The target was an archaeal VapC9 protein containing a PIN-like domain. Its binding site brought together a short stretch of helix, residues from strands and loops, and both ends of the chain.

Target sequence: MTQQIIIDACGWVAIIDAGINFEIELEHLLGNFELIVLPEITKELEKLNLKRARKNSLLLDLLAKKSNAIDYISHDLRHTDDIIYDLALNQNLAVLTVDKNLKMRLFKSGIDVIEVVQNNHLKLIEGL

Starting nanobody (VHH) sequence: QVQLQESGGGLVQAGGSLRLSCAASGTDFSDNNFGWYRQAPGKERELVAGIRRNGRTDYADSVKGRFTISRDNAKNTVYLQMNSLKPEDTAVYYCAVAEGRLIRSPSQVDYWGQGTQVTVSS

Folding the sequences together gives this model.
């Protein structure tokens, strides 16, 4: 059984800046897993990475190597948070994010959330 | 410390049914995820069924449609209803608990029960 996880841009930034070994920690929390990345998130990360010094890179080649990109058609949704929420709900995915509003929204809808905690590790918050 | 006590194992003919129980103590039962694993002689321990704190369940393909995991939070007990039993279901069945993690592999388990033998004769 493999858990699919959507990661948003702020989640990836938090993992990289904290120096978290996300593969070890995600396997510990979820077992076998698969990272899912939306094109909108990839574009956002590319913009953020351009503002960074080379030594503080967001390691986007690593993300691309370790994730699967998917196209998700959301005709009525414009904001990335809404697209992530809709995809997670319809396909029973977990979401890795540090956005407090998105976390609460996901939690209340029974969607599992992975968060970065201040001790530089990942924590699973199981949906209601 | 957390203790898991399995019961309900035994000898049964193929096509028969058994219900396993796992009584848990020493932990906040409603906050935890539980699972049933089994180990046949000479084989590795494998996940049979898992149940999450919110009631969601998962099953190994080999038992889907025949086994049902459930939980009773008031009694701090997890159950495994096993129907249409086959000789290949013969194994020691272990209750397992994880806190803050999903139960999908043995490495995610915090505590194991002692096990209960299930033997299915033809």
């Amino acid at each position: 059984m493999t858990q699919q996880i959507i990661i948003d841009a702020c989640g990836w930034v938090a993992i990289i800046d904290a120096g978290i070994n996300f593969e070890i920690e995600l396997e510990h929390l979820l077992g076998n897993f698969e990272l899912i990345v939306l094109p909108e998130i990839t574009k956002e990360l590319e913009k953020l990475n351009l503002k960074r010094a080379r030594k503080n890179s967001l390691l986007l080649d690593l993300l691309a190597k370790k994730s699967n990109a998917i196209d998700y058609i959301s005709h009525d949704l414009r904001h990335t948070d809404d697209i992530i929420y809709d995809l997670a709900l319809n396909q029973n995915l977990a979401v890795l994010t540090v956005d407090k509003n998105l976390k609460m929204r996901l939690f209340k809808s029974g969607i599992d959330v992975i968060e970065v905690v201040q001790n530089n590790h990942l924590k699973l918050i199981e949906g209601l | 410390q957390v203790q898991l006590q399995e019961s309900g194992g035994g000898l049964v003919q193929a096509g028969g049914s058994l219900r396993l129980s796992c009584a848990a103590s020493g932990t906040d039962f409603s906050d935890n995820n539980f699972g049933w694993y089994r180990q046949a002689p000479g084989k590795e321990r494998e996940l049979v069924a898992g149940i999450r704190r919110n009631g969601r369940t998962d099953y190994a393909d080999s038992v889907k449609g025949r086994f049902t995991i459930s939980r009773d939070n008031a009694k701090n007990t997890v159950y495994l209803q096993m129907n249409s039993l086959k000789p290949e279901d013969t194994a020691v069945y272990y209750c397992a608990v994880a806190e803050g993690r999903l139960i999908r592999s043995p490495s995610q388990v915090d505590y194991w029960g002692q096990g209960t033998q299930v033997t299915v004769s033809s």

Residues were numbered sequentially along each chain. The nanobody's CDR3 loop lay against the target helix around His28 and Leu29, while CDR1 and CDR2 faced the target's C-terminal tail. Each candidate was compared with its parent, the best design up to that point. All structures and effects came from computational prediction, and none was confirmed by experiment.

Mutating Leu102 to Arg in CDR3 was predicted to weaken binding. The leucine had packed against target Leu30 and Leu124 while its backbone hydrogen-bonded to that of Leu29. The candidate could not be placed reliably, possibly because a charged group suited this hydrophobic patch poorly.

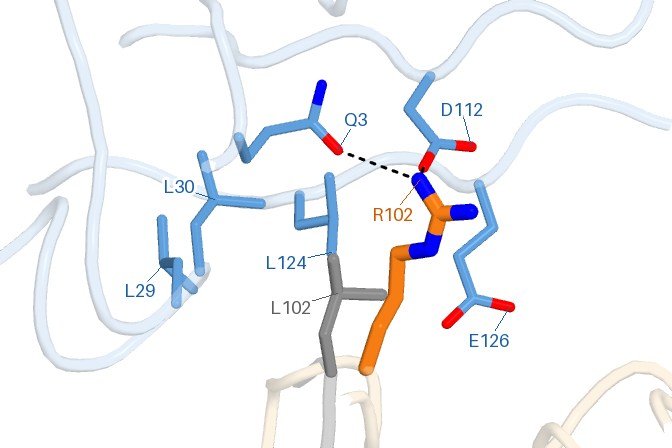
Leu102 to Arg, with the old side chain in gray, the new one in orange, and target residues including Leu29, Leu30 and Leu124 in blue. Each close-up shows one of several predicted models, with close polar atoms joined by dashes; only those that persist from model to model count as bonds in the text.

A candidate combining Arg52 to Lys and Arg56 to Met in CDR2 scored below the parent. Arg52 had formed salt bridges with target Asp112 and Glu126, whereas Arg56 only grazed the surface. Lysine keeps the charge but may span these carboxylates less well, although the pose was uncertain and the mutations' effects were inseparable.

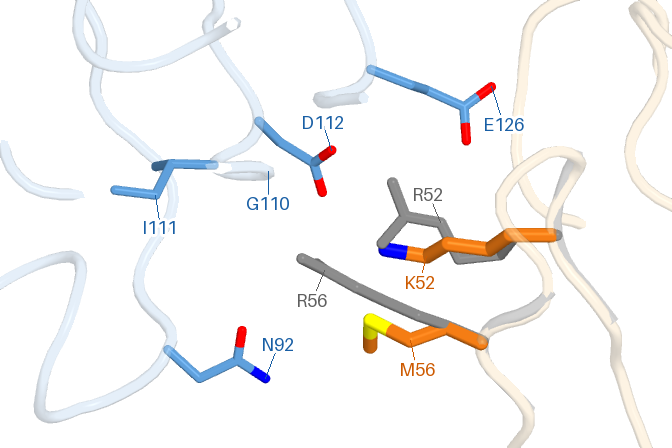
Arg52 to Lys and Arg56 to Met, overlaid on the parent's pose near target Gly110, Asp112 and Glu126.

In CDR1, Asn33 to Glu was expected to hurt. The asparagine had hydrogen-bonded to target Glu126. No dependable pose emerged, but replacing a neutral hydrogen-bond donor with a carboxylate probably set like charges against each other.

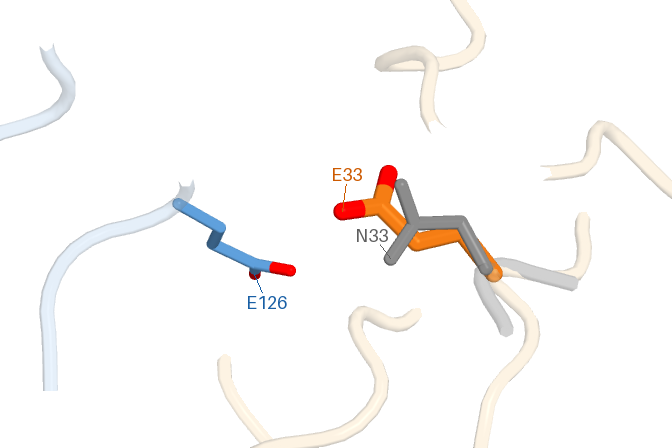
Asn33 to Glu beside target Glu126.

With Gln108 changed to Asn in CDR3, the nanobody was predicted to bind more tightly. Glutamine had hydrogen-bonded to the backbone of target His28 and Leu29, and asparagine instead engaged that of Glu27 and His28. The same amide on a shorter, less flexible side chain apparently fitted the helix better, and Asn108 was carried forward.

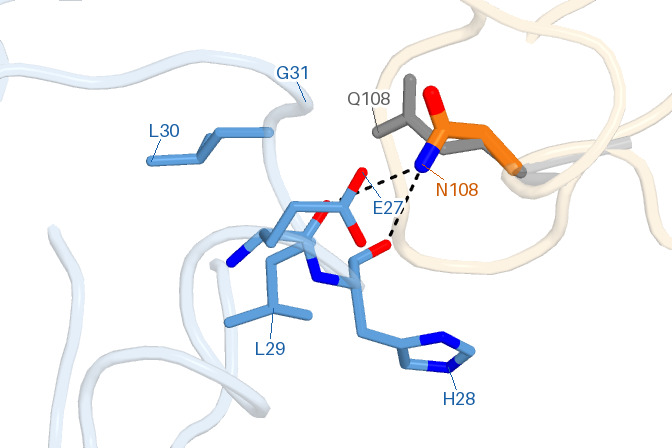
Gln108 to Asn alongside target Glu27 through Gly31.

Asn108 to Leu scored far below this new parent. Leucine is close to asparagine in size, but its side chain cannot reproduce the hydrogen bonds to the backbone of target Glu27 and His28. That deficit may explain why the binding mode became uncertain.

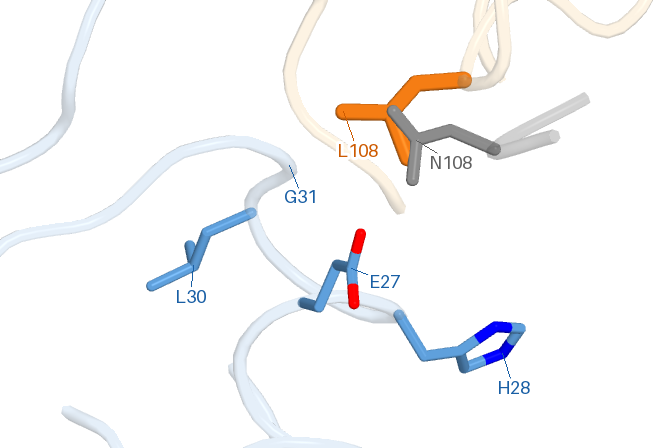
Asn108 to Leu near target Glu27, His28, Leu30 and Gly31.

The CDR3 mutation Arg101 to Met was predicted to be very harmful. Arginine had hydrogen-bonded to target His28 and rested against His28 and Leu29. The candidate lacked a trustworthy pose, suggesting that a long side chain without arginine's charged, hydrogen-bonding tip was insufficient.

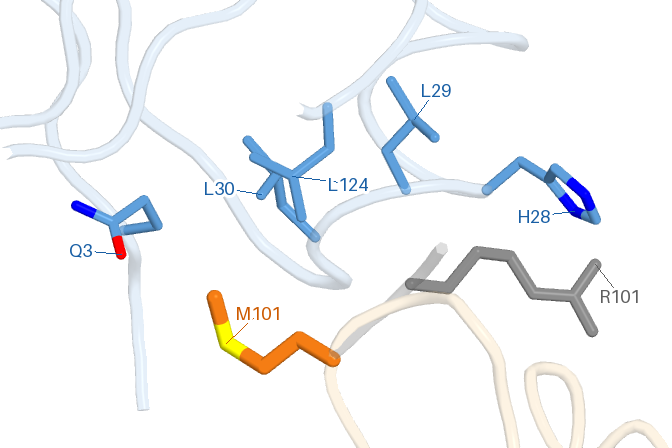
Arg101 to Met, superimposed on the parent's pose by target His28 and Leu29.

The candidate carrying Leu102 to Ile was predicted to bind more weakly. Its contacts were unresolved, but hydrophobicity alone seemed inadequate here. Branching nearer the main chain may have disturbed the fit against target Leu30 and Leu124, or the backbone pairing with Leu29.

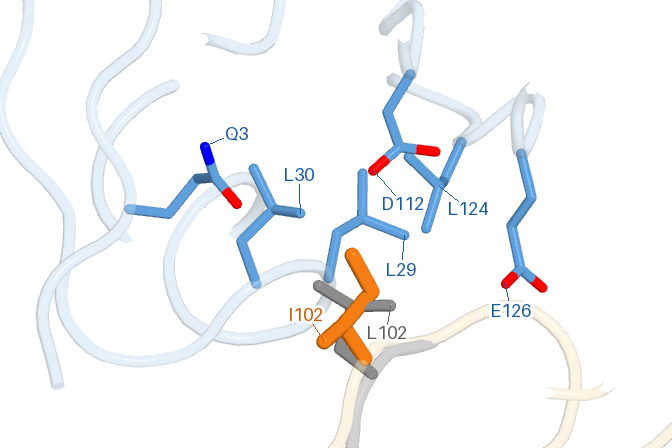
Leu102 to Ile among target Leu29, Leu30 and Leu124.

Changing Asn54 to Ser in CDR2 was predicted to be harmful. Asparagine had hydrogen-bonded to the backbone of Gly127 in the target's tail. Serine may have been too short to do likewise, though the model was too uncertain to show this.

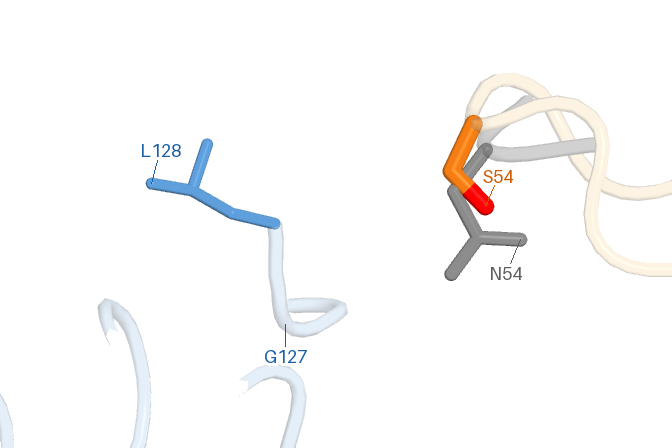
Asn54 to Ser next to target Gly127 and Leu128.

Gly100 to Trp, in CDR3, was expected to hurt considerably. Glycine had only brushed target Leu29 and Leu124, and the candidate found no convincing placement. The indole may have lacked room, or the loop may have depended on glycine's conformational freedom.

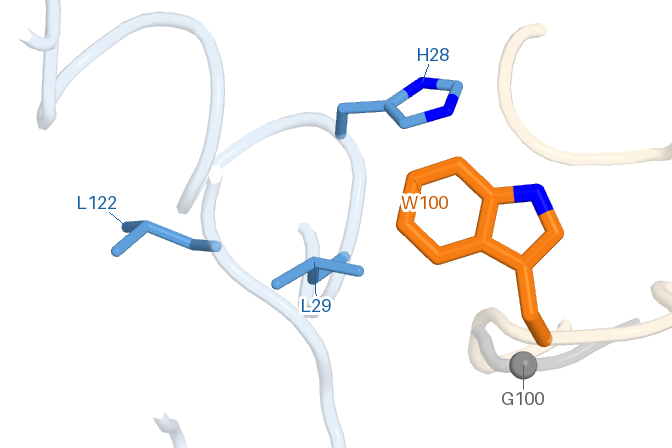
Gly100 to Trp, laid over the parent's pose near target His28, Leu29 and Leu122.

Together, Arg52 to Phe and Arg53 to Lys in CDR2 were predicted to weaken binding greatly. Both arginines had lain against target Glu126, and phenylalanine could not replace the salt bridges from Arg52 to Asp112 and Glu126. Lost charge pairing was a plausible cause, but the new contacts were undetermined and neither mutation was tested alone.

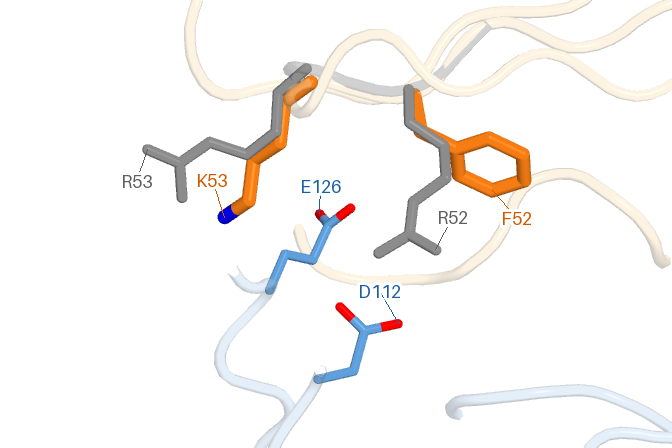
Arg52 to Phe and Arg53 to Lys, overlaid on the parent's pose with target Asp112 and Glu126.

A candidate with Gly100 to Phe and Arg101 to Tyr scored far below the parent. It put adjacent aromatic rings into CDR3 and removed the arginine that had bonded to target His28. Either change could have accounted for its poorly defined binding mode.

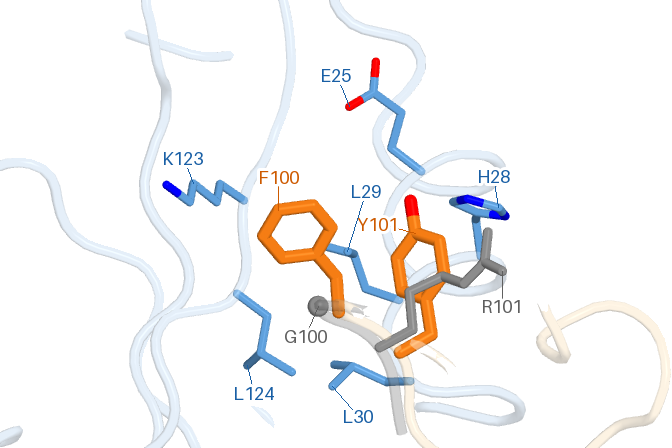
Gly100 to Phe and Arg101 to Tyr, superimposed on the parent's pose near target His28, Leu29 and Leu124.

Pairing Arg52 to Lys with Asp58 to Glu in CDR2 was predicted to be very harmful. In the parent, Arg52 bridged target Asp112 and Glu126, and Asp58 rested on target Met1. Like the earlier candidates lacking Arg52, this one could not be positioned with confidence.

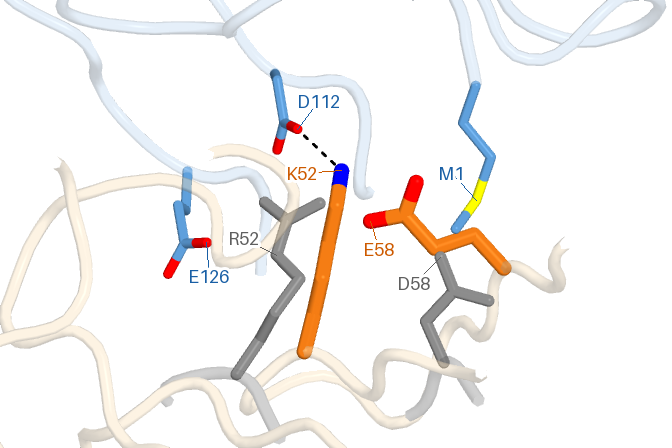
Arg52 to Lys and Asp58 to Glu with target Met1, Asp112 and Glu126.

On its own, Asp58 to Glu was predicted to strengthen binding greatly, and it was retained. Glutamate still packed against target Met1, while binder Arg104 gained a hydrogen bond to target Gln3. The longer side chain may have seated the target's N-terminus better, although such modest changes did not fully explain so large a gain. The result also implicated Lys52 in the preceding loss.

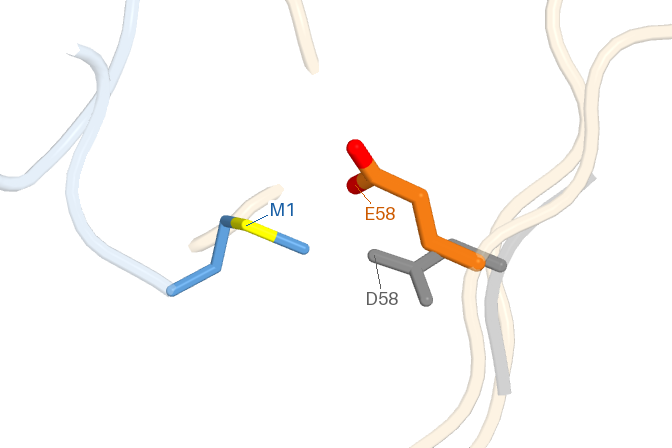
Asp58 to Glu beside target Met1.

On this parent, Gly100 to Asp was expected to hurt. Aspartate, like glycine, only skimmed target Leu29 and Leu124, while binder Arg53 exchanged its packing against target Glu126 for a salt bridge. These contacts did not explain the decline, though a loop that favored glycine would fit every substitution tried here.

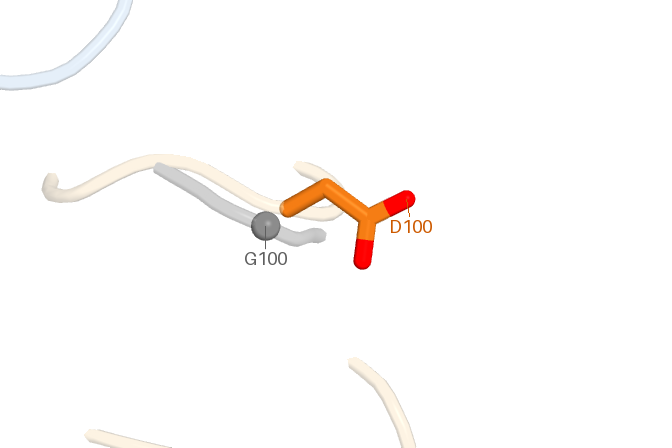
Gly100 to Asp, with no target residue close enough to be drawn.

Introducing Arg101 to Ser and Leu102 to Thr gave a candidate predicted to bind much more weakly. The original pair had covered target His28, Leu29, Leu30 and Leu124. Small polar side chains probably could not fill that surface, but the placement was unreliable and each mutation's share unknown.

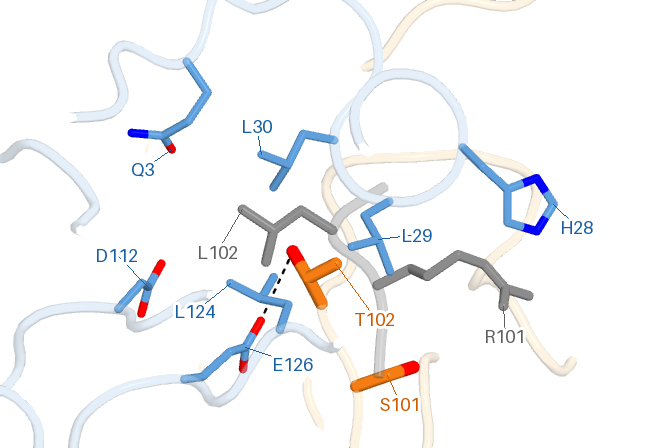
Arg101 to Ser and Leu102 to Thr facing target His28, Leu29, Leu30 and Leu124.

The combination of Arg53 to Leu in CDR2 and Ser105 to Gly in CDR3 scored above the parent, and both were kept. Leucine preserved the packing against target Glu126 without a charge. Gly105 made no persistent contact, and the hydrogen bonds from binder Ser105 and Ser107 to target Glu27 disappeared. Meanwhile, binder Arg104 moved from target Met1 and Gln3 to Gly31, and Arg101 gained a hydrogen bond to the backbone of target His28. Glycine may have let CDR3 settle better against the helix, but neither mutation could be credited separately.

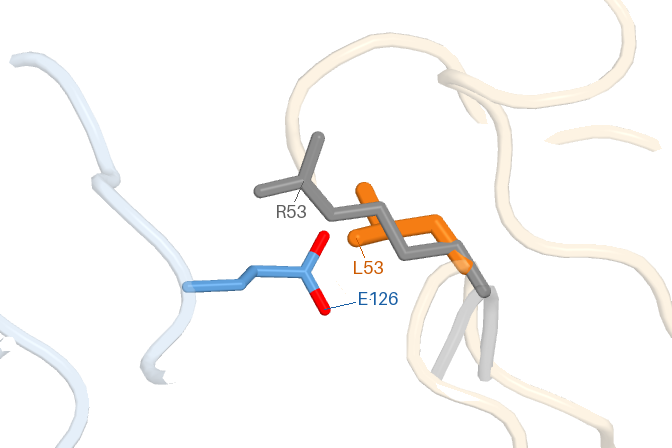
Arg53 to Leu beside target Glu126.

Leu102 to Arg, repeated in this background, was predicted to weaken binding sharply. Leucine had retained its contacts with target Leu29, Leu30 and Leu124, and arginine again left the complex ill defined, consistent with a patch that accommodated charge poorly.

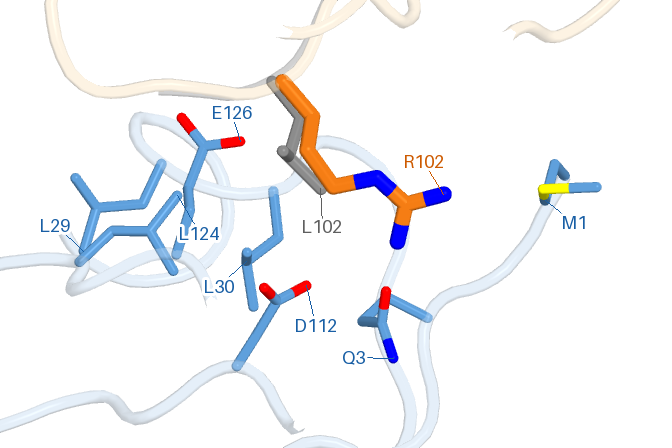
Leu102 to Arg, laid over the parent's pose among target Leu29, Leu30 and Leu124.

The candidate bearing Asn108 to Tyr scored far below the parent. Tyrosine hydrogen-bonded to target Glu27 and packed against Glu27 and Gly31, but gave up asparagine's bonds to the helix backbone. Binder Arg101 also lost its bond to the backbone of target His28, while Arg104 gained one to that of Leu30. The new contacts apparently could not compensate for a well-placed small amide.

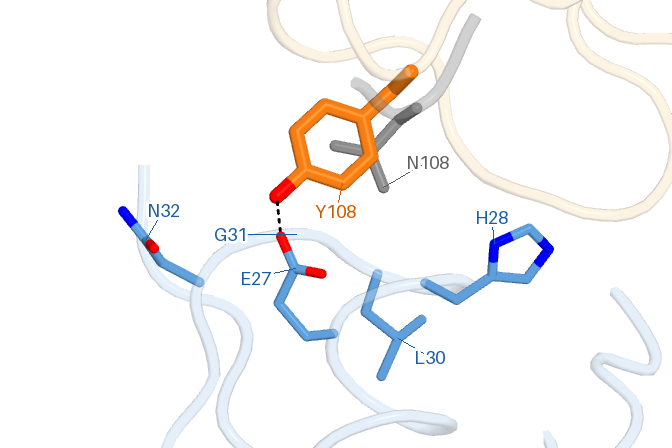
Asn108 to Tyr near target Glu27, His28, Leu30 and Gly31.

The best design carried Arg53 to Leu, Asp58 to Glu, Ser105 to Gly and Gln108 to Asn. It was predicted to bind much more tightly than the starting nanobody, and its interface was modelled with moderate confidence.

Final sequence: QVQLQESGGGLVQAGGSLRLSCAASGTDFSDNNFGWYRQAPGKERELVAGIRLNGRTEYADSVKGRFTISRDNAKNTVYLQMNSLKPEDTAVYYCAVAEGRLIRGPSNVDYWGQGTQVTVSS

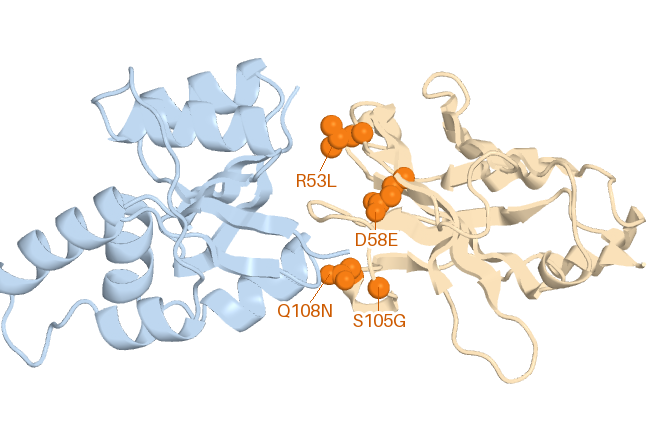
The whole final complex, with the target in pale blue, the binder in pale orange and the side chains that differ from the start as orange spheres.

Overall, the predictions favored a binder that engaged both the target's helix and its acidic patch. At the helix, this meant arginine at binder position 101 against target His28 and Leu29, leucine at 102 against Leu30 and Leu124, and a short amide at 108 bonding to the backbone of Glu27 and His28. Around the acidic patch, it meant arginine at 52 bridging target Asp112 and Glu126, supported by neutral amides at 33 and 54 bonding to Glu126 and the Gly127 backbone, respectively. Glutamate was preferred to aspartate at 58, although its contact with target Met1 did not persist in the final model, and leucine at 53 with glycine at 105 was favored as a pair. The predictions argued against replacing Gly100, placing an acid at 33, putting leucine or tyrosine at 108, or altering the charge or branching at 102.